# Side-chain swaps in a minibinder against TraD

The target was the bacterial conjugal transfer protein TraD.

Target sequence: MSQKKVQKEEEKPSAGPLRKHRSRAEKIDDLKKQISELRKAEREERQRARDEKLIILAKAVYEKVGKPKDIDALIEFVKSEDFKIEYK

Starting binder sequence: SKEMEKLAIKLIIIFSPFMFLEEYKDNGLEGKAYSGEFTFETDNFTLTMYFEIDKKGNLKVRAYKNGKLDAELFYRKKNGRATMTLIVYQQ

Predicted starting complex, target first:
């Protein structure tokens, strides 16, 4: 029995089992979709960065005002109709 | 930025009733009128809050930014339900 050599190259990820030949219109549409996904990812990253800054700000304020004990009550209160902000 | 500074000031004032009422309760003052002040200083502004708690536990806060009245907060408790109103004045 001779030794069988199996060499299998890993397939790179692709857009799927589609044909390799694509029309110019299909290539343009794929590029537009890729741009849209990248823009979406950038927007989501900016939002996460903003949320992180809001958490840092809230923690800093929380410590400076003396670490009030009932944070859950404050959160529920601010979300409720019993809390109002009026601008003069 | 100025927008973040305004947000920080609102957060400080919104937190303040829970700070002042916690102090009030911790000092055994429930049922008595109590008042005081708290100053928050940064490199960019000074915020001084004058608070008044009445015998029923209702709270009024007057917040001065750099010596000028910036906001007032009213915390009231009636029939077991609490309400809070923050009035923000022009900058």

All structures and effects on binding were computed by a predictive model, and none was measured.

## Phe40 to Glu, Arg81 to His, Met84 to Glu

Introduced into the starting binder, these three strand swaps were a predicted setback for binding. Neither design could be placed reliably on the target, so no contacts explained the difference.

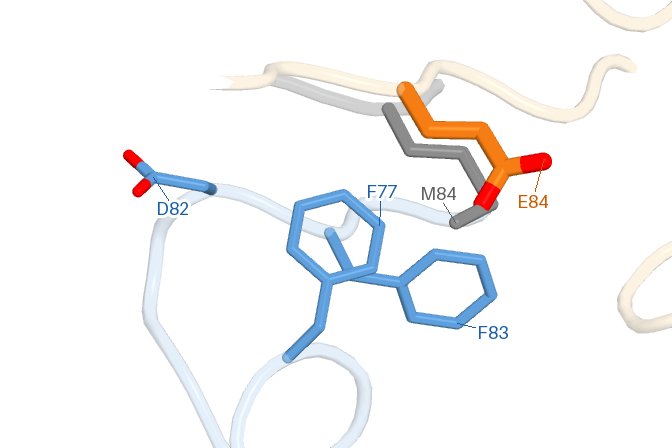
Met84 to Glu is shown with target Phe77, Asp82 and Phe83, with the old side chain gray, the new one orange and target residues blue. Each close-up shows one of several predicted models, with close polar atoms joined by dashes; the text counts only contacts that most of the models share.

## Leu11 to Ile, Ile14 to Tyr, Phe15 to Leu

This variant of the first helix behaved in the model as a compromised binder. Its placement was also uncertain, and the start remained the running best.

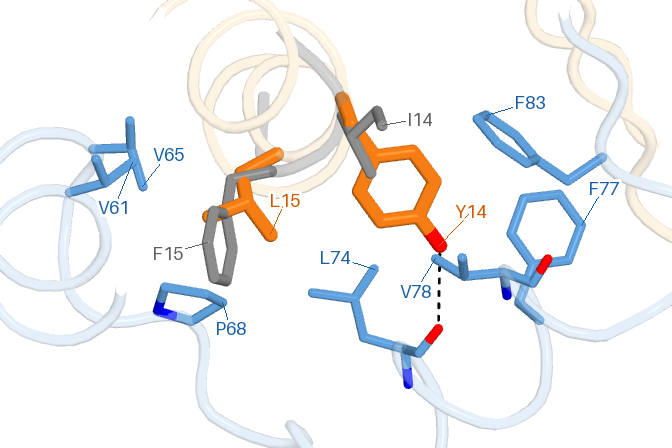
Phe15 to Leu and Ile14 to Tyr are shown with target residues including Val61, Val65 and Phe83.

## Leu86 to Glu

The Leu86 to Glu variant showed poorer predicted binding. It put a charge at a hydrophobic position in the fifth strand, but without a dependable complex the cause remained unclear.

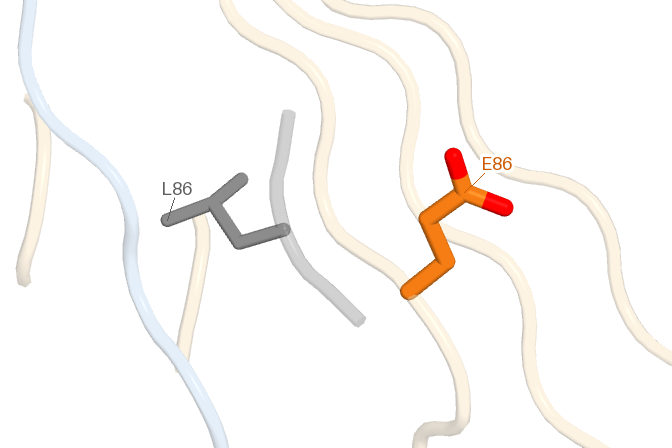
Leu86 to Glu is shown with the old binder laid onto the new pose and no target residue near enough to draw.

## Lys10 to Glu, Phe15 to Met

With these two helix swaps, the binder was predicted to bind far more tightly, and a well-defined complex emerged. Binder Met15 nestled against target Val61, Tyr62 and Val65, while Glu10 grazed target Tyr87. Flexible methionine may have fitted this hydrophobic patch better than a rigid ring, although neither swap was tested alone. Both entered the running best.

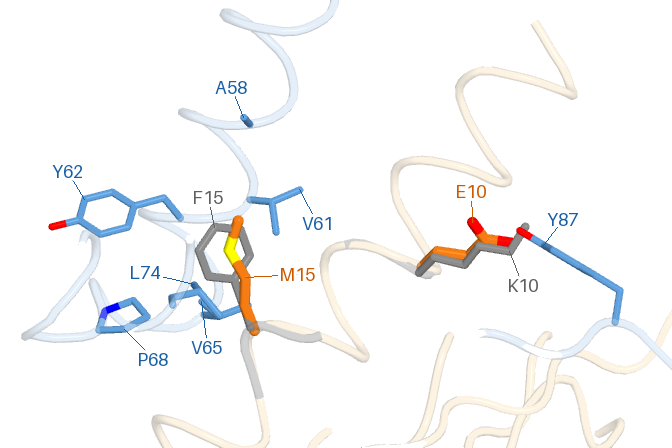
Phe15 to Met and Lys10 to Glu are shown with target residues including Val61, Tyr62, Val65 and Tyr87.

## Met15 to Arg, Gln90 to Met

The binder was altered by Met15 to Arg and Gln90 to Met, and its predicted grip loosened. Arg15 kept target Tyr62 but left Val61 and Val65, reaching target Pro68 and hydrogen bonding to the backbone of Gly66 and Lys67. Binder Met19 lost its packing, although Glu22 gained a salt bridge to target Lys69. Loop position 90 kept its contacts, so lost hydrophobic packing along the helix seemed the likelier cause.

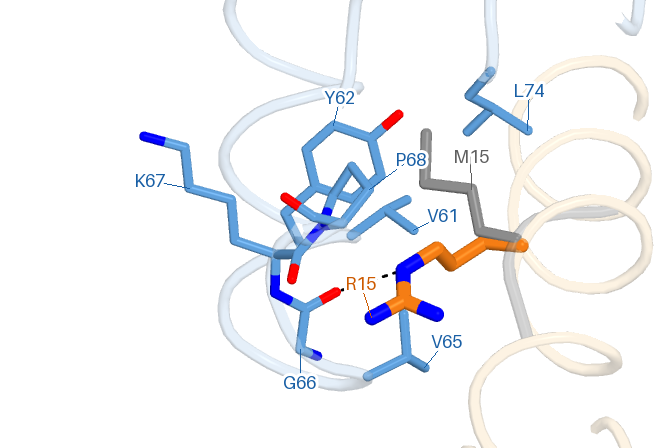
Met15 to Arg is shown with target residues including Tyr62, Gly66, Lys67 and Pro68.

## Met4 to Ile, Leu7 to Met, Ile87 to Asn

Introduced together, these swaps were a large predicted setback. In the running best, Met4 had rested on target Lys53 and Leu57, Leu7 on target Leu57, and Ile87 on target Lys88. The variant had no reliable placement, and the damage could have come from the helix, the strand or both.

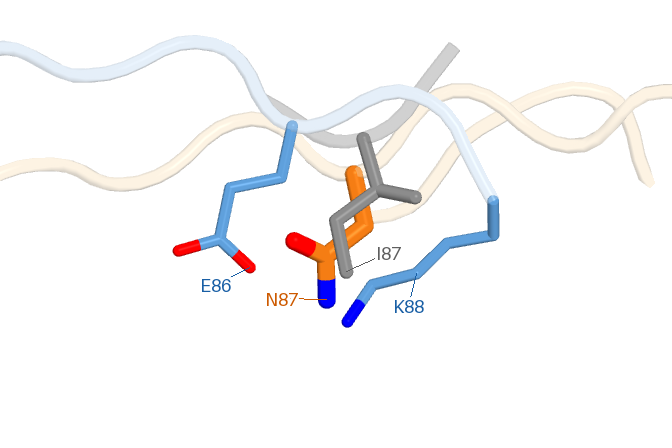
Ile87 to Asn is shown with target Glu86 and Lys88.

## Thr83 to Asn, Ile87 to Asn

This fifth-strand variant behaved computationally as a severely compromised binder. Thr83 and Ile87 had lain against target Asp82 and Lys88, respectively, but the complex now became uncertain. Asparagine favors strands less than these branched residues do, which may have unsettled pairing with the target's strand.

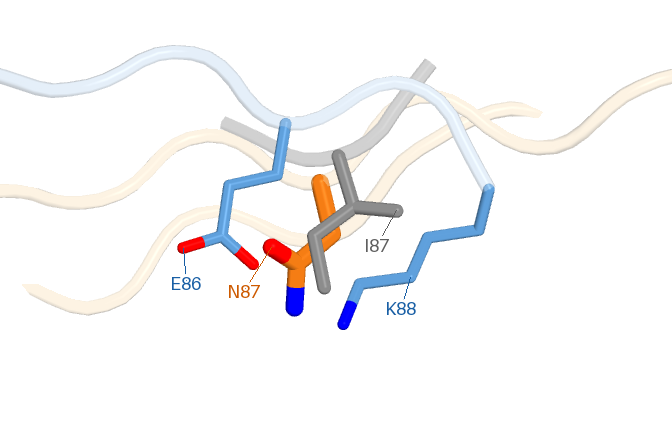
Ile87 to Asn is shown beside target Glu86 and Lys88.

## Glu10 to Met, Leu11 to Tyr

This helix variant showed much poorer predicted binding. Glu10 had only brushed target Tyr87, whereas Leu11 had sat against target Leu57 and Val61. Tyrosine may have been too bulky there, but no trustworthy complex remained to confirm this.

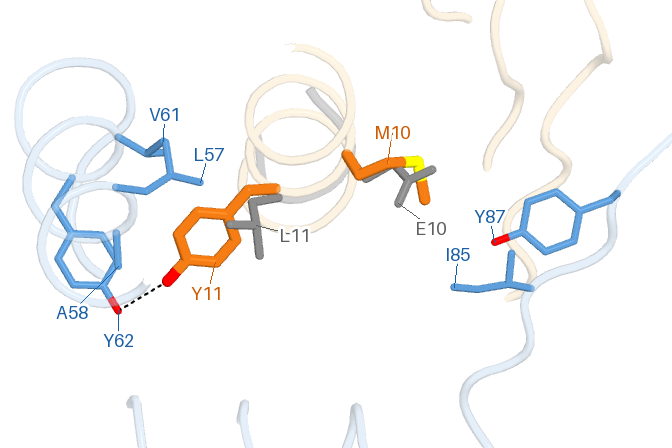
Leu11 to Tyr and Glu10 to Met are shown with target residues including Leu57, Val61 and Tyr87.

## Ala8 to Ser, Leu11 to Phe, Phe40 to Met

With these swaps, the binder was expected to bind far less tightly. Ala8 and Leu11 had shared target Leu57, and Phe40 had met target Lys64. The binder again lost its defined position with a ring at 11, which suggested crowding, though the other swaps could have contributed.

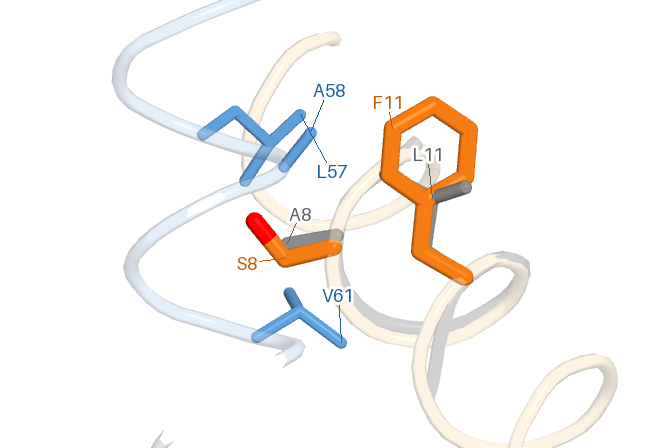
Leu11 to Phe and Ala8 to Ser are shown with target Leu57, Ala58 and Val61.

## Met15 to Leu, Glu22 to Pro, Tyr89 to Ser

The binder was altered at these three positions, and its modelled grip loosened sharply. Met15 had covered the patch around target Val61, Glu22 had hydrogen bonded to the backbone of target Lys69, and Tyr89 had leaned on target Lys88. No convincing complex survived. Proline may have distorted the helix, but its effect was not isolated.

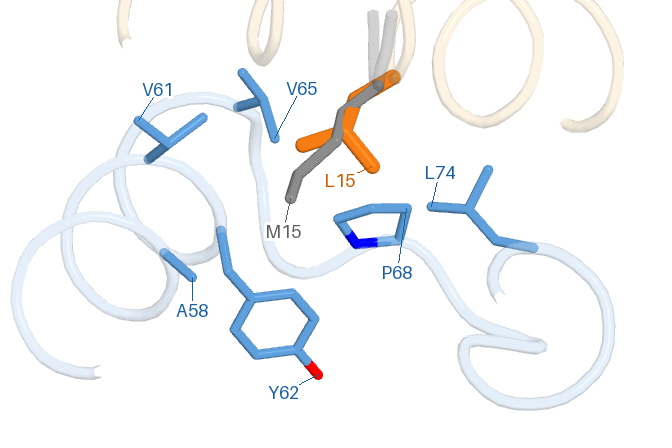
Met15 to Leu is shown with target residues including Val61, Tyr62 and Val65.

## Leu7 to Glu, Asp26 to Ala

Introduced into the helix, these swaps were a predicted setback. Position 7 gave up packing against target Leu57 and merely skimmed Leu54, while position 26 lost a faint contact with target Lys69. A carboxylate was probably a poor partner for the two leucines.

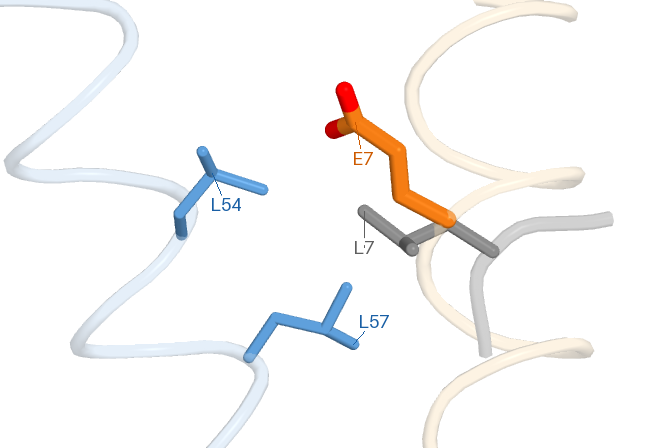
Leu7 to Glu is shown with target Leu54 and Leu57.

## Met19 to Thr, Leu86 to Arg, Gln90 to Leu

This variant behaved in the model as a weaker binder. Position 19 traded packing across target Val65, Gly66 and Pro68 for a hydrogen bond to the Val65 backbone. Position 86 lost its backbone hydrogen bonds to target Lys84 and Glu86 and its packing against Ile85, while position 90 lost its backbone bond to target Lys88. The salt bridge from binder Arg81 to target Asp82 also disappeared, suggesting that the paired strands had peeled apart.

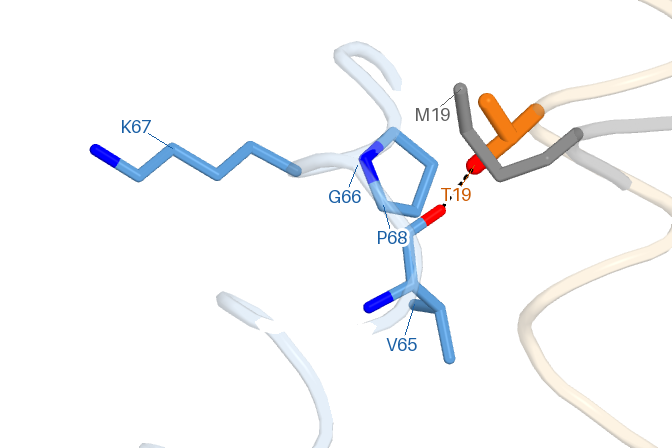
Met19 to Thr is shown with target Val65, Gly66, Lys67 and Pro68.

## Phe38 to Lys

The Phe38 to Lys variant showed better predicted binding and became the running best. Both side chains at this first-strand position made only glancing contact with target Lys64, so the contacts did not explain the gain. Lysine may simply have suited a partly exposed site.

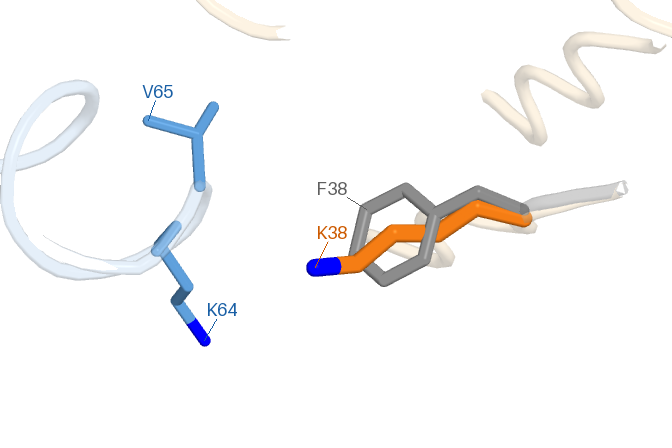
Phe38 to Lys is shown with target Lys64 and Val65.

## Glu10 to Gln, Met19 to Leu

With these helix swaps, the binder was predicted to bind far less tightly. In the running best, Glu10 hydrogen bonded to target Tyr87, which Gln10 scarcely reached. Leu19 kept methionine's partners, but binder Met4 and Gln90 lost packing against target Leu57 and Lys88, respectively. Binder Lys38 gained a hydrogen bond to the backbone of target Val65. Losing the carboxylate, a stronger hydrogen bond acceptor than an amide, was one plausible cause.

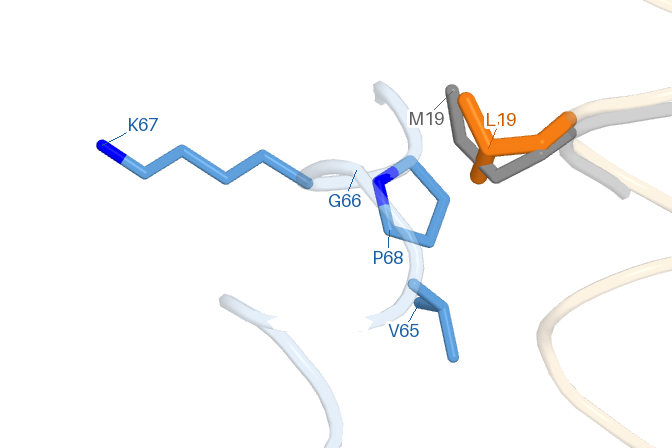
Met19 to Leu is shown with target Val65, Gly66, Lys67 and Pro68.

## Met15 to Phe, Gln90 to Glu

The binder was altered by Met15 to Phe and Gln90 to Glu, and its computed grip loosened greatly. Phe15 kept methionine's partners and added target Pro68 and Leu74, but binder Met19 lost target Gly66 and Pro68, and Glu10 lost its hydrogen bond. Glu90 retained the backbone bond to target Lys88 while its packing moved to Tyr87. The ring may have won its extra contacts by displacing its neighbors.

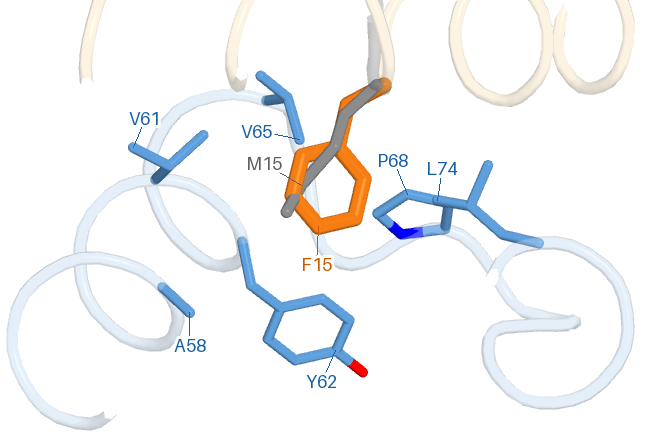
Met15 to Phe is shown with target residues including Val61, Tyr62, Pro68 and Leu74.

## Met15 to Phe, Lys38 to Phe, Ala82 to Ser

This variant behaved in the model as a much weaker binder, with no settled position on the target. Lys38 had only brushed target Lys64, and Ala82 target Phe77 and Asp82. Losing the well-packed Met15 was a plausible cause, although the swap at 38 also undid an earlier gain.

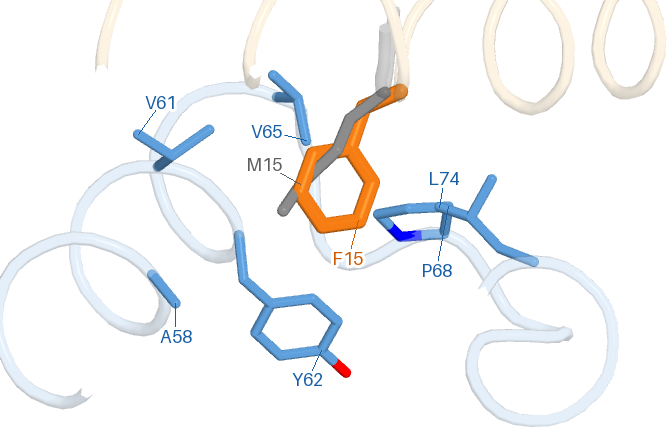
Met15 to Phe is shown with target residues including Ala58, Val61, Tyr62 and Val65.

## Lys6 to Arg, Pro17 to Ala, Phe40 to Val

Introduced together, these swaps were a large predicted improvement and were carried forward. Position 6 lost a faint contact with target Tyr87, position 17 had no lasting target contact before or after, and Val40 kept target Lys64 but lost Val65. Elsewhere, binder Glu10, Ile12 and Met15 gained packing against target Tyr87, Val65 and Pro68, respectively. Removing proline may have let the helix seat better, but no variant isolated that swap.

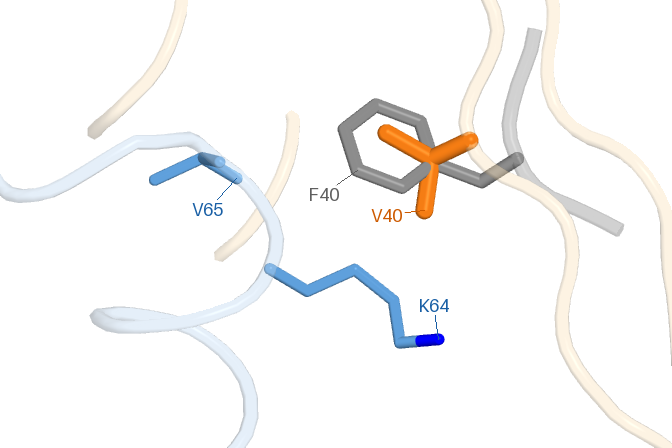
Phe40 to Val is shown with target Lys64 and Val65.

## Lys6 to Arg, Lys10 to Glu, Phe15 to Met, Pro17 to Ala, Phe38 to Lys and Phe40 to Val combined

The last variant carried these six swaps and was the overall best, with far better predicted binding than the start.

Final binder sequence: SKEMERLAIELIIIMSAFMFLEEYKDNGLEGKAYSGEKTVETDNFTLTMYFEIDKKGNLKVRAYKNGKLDAELFYRKKNGRATMTLIVYQQ

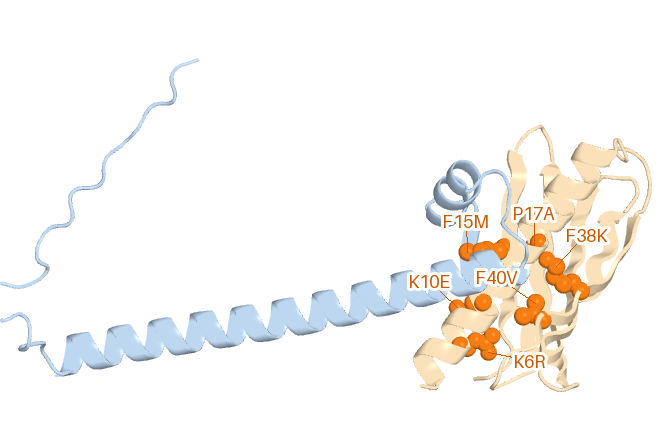
The whole final complex is shown with the target pale blue, the binder pale orange and side chains that differ from the start as orange spheres.

The predictions favored a binder helix with a hydrophobic face. Aliphatic Met4, Leu7, Leu11 and Ile12 followed target Leu57, Val61 and Val65, flexible Met15 and Met19 extended the packing to target Pro68, and Phe18 met target Ala73 and Leu74. Acidic residues bordered this face: Glu3 and Asp26 formed salt bridges with target Arg50 and Lys69, Glu10 hydrogen bonded to target Tyr87, and Glu22 to the backbone of target Lys69 and Asp70.

They also favored a strand in which hydrophobic Met84, Leu86 and Val88 paired through their backbones with target residues Asp82 to Lys88, supported by branched Ile87 and a salt bridge from Arg81. Beside target Lys64 and Val65, lysine was preferred to phenylalanine at binder position 38, and valine sufficed at 40.

Disfavored variants carried charges at binder positions 7, 15, 84 or 86, aromatic rings at 11 or 15, asparagine in the pairing strand, proline in the helix, or replacements for Glu10. Most of these swaps came in combinations, so their individual effects remained inferences.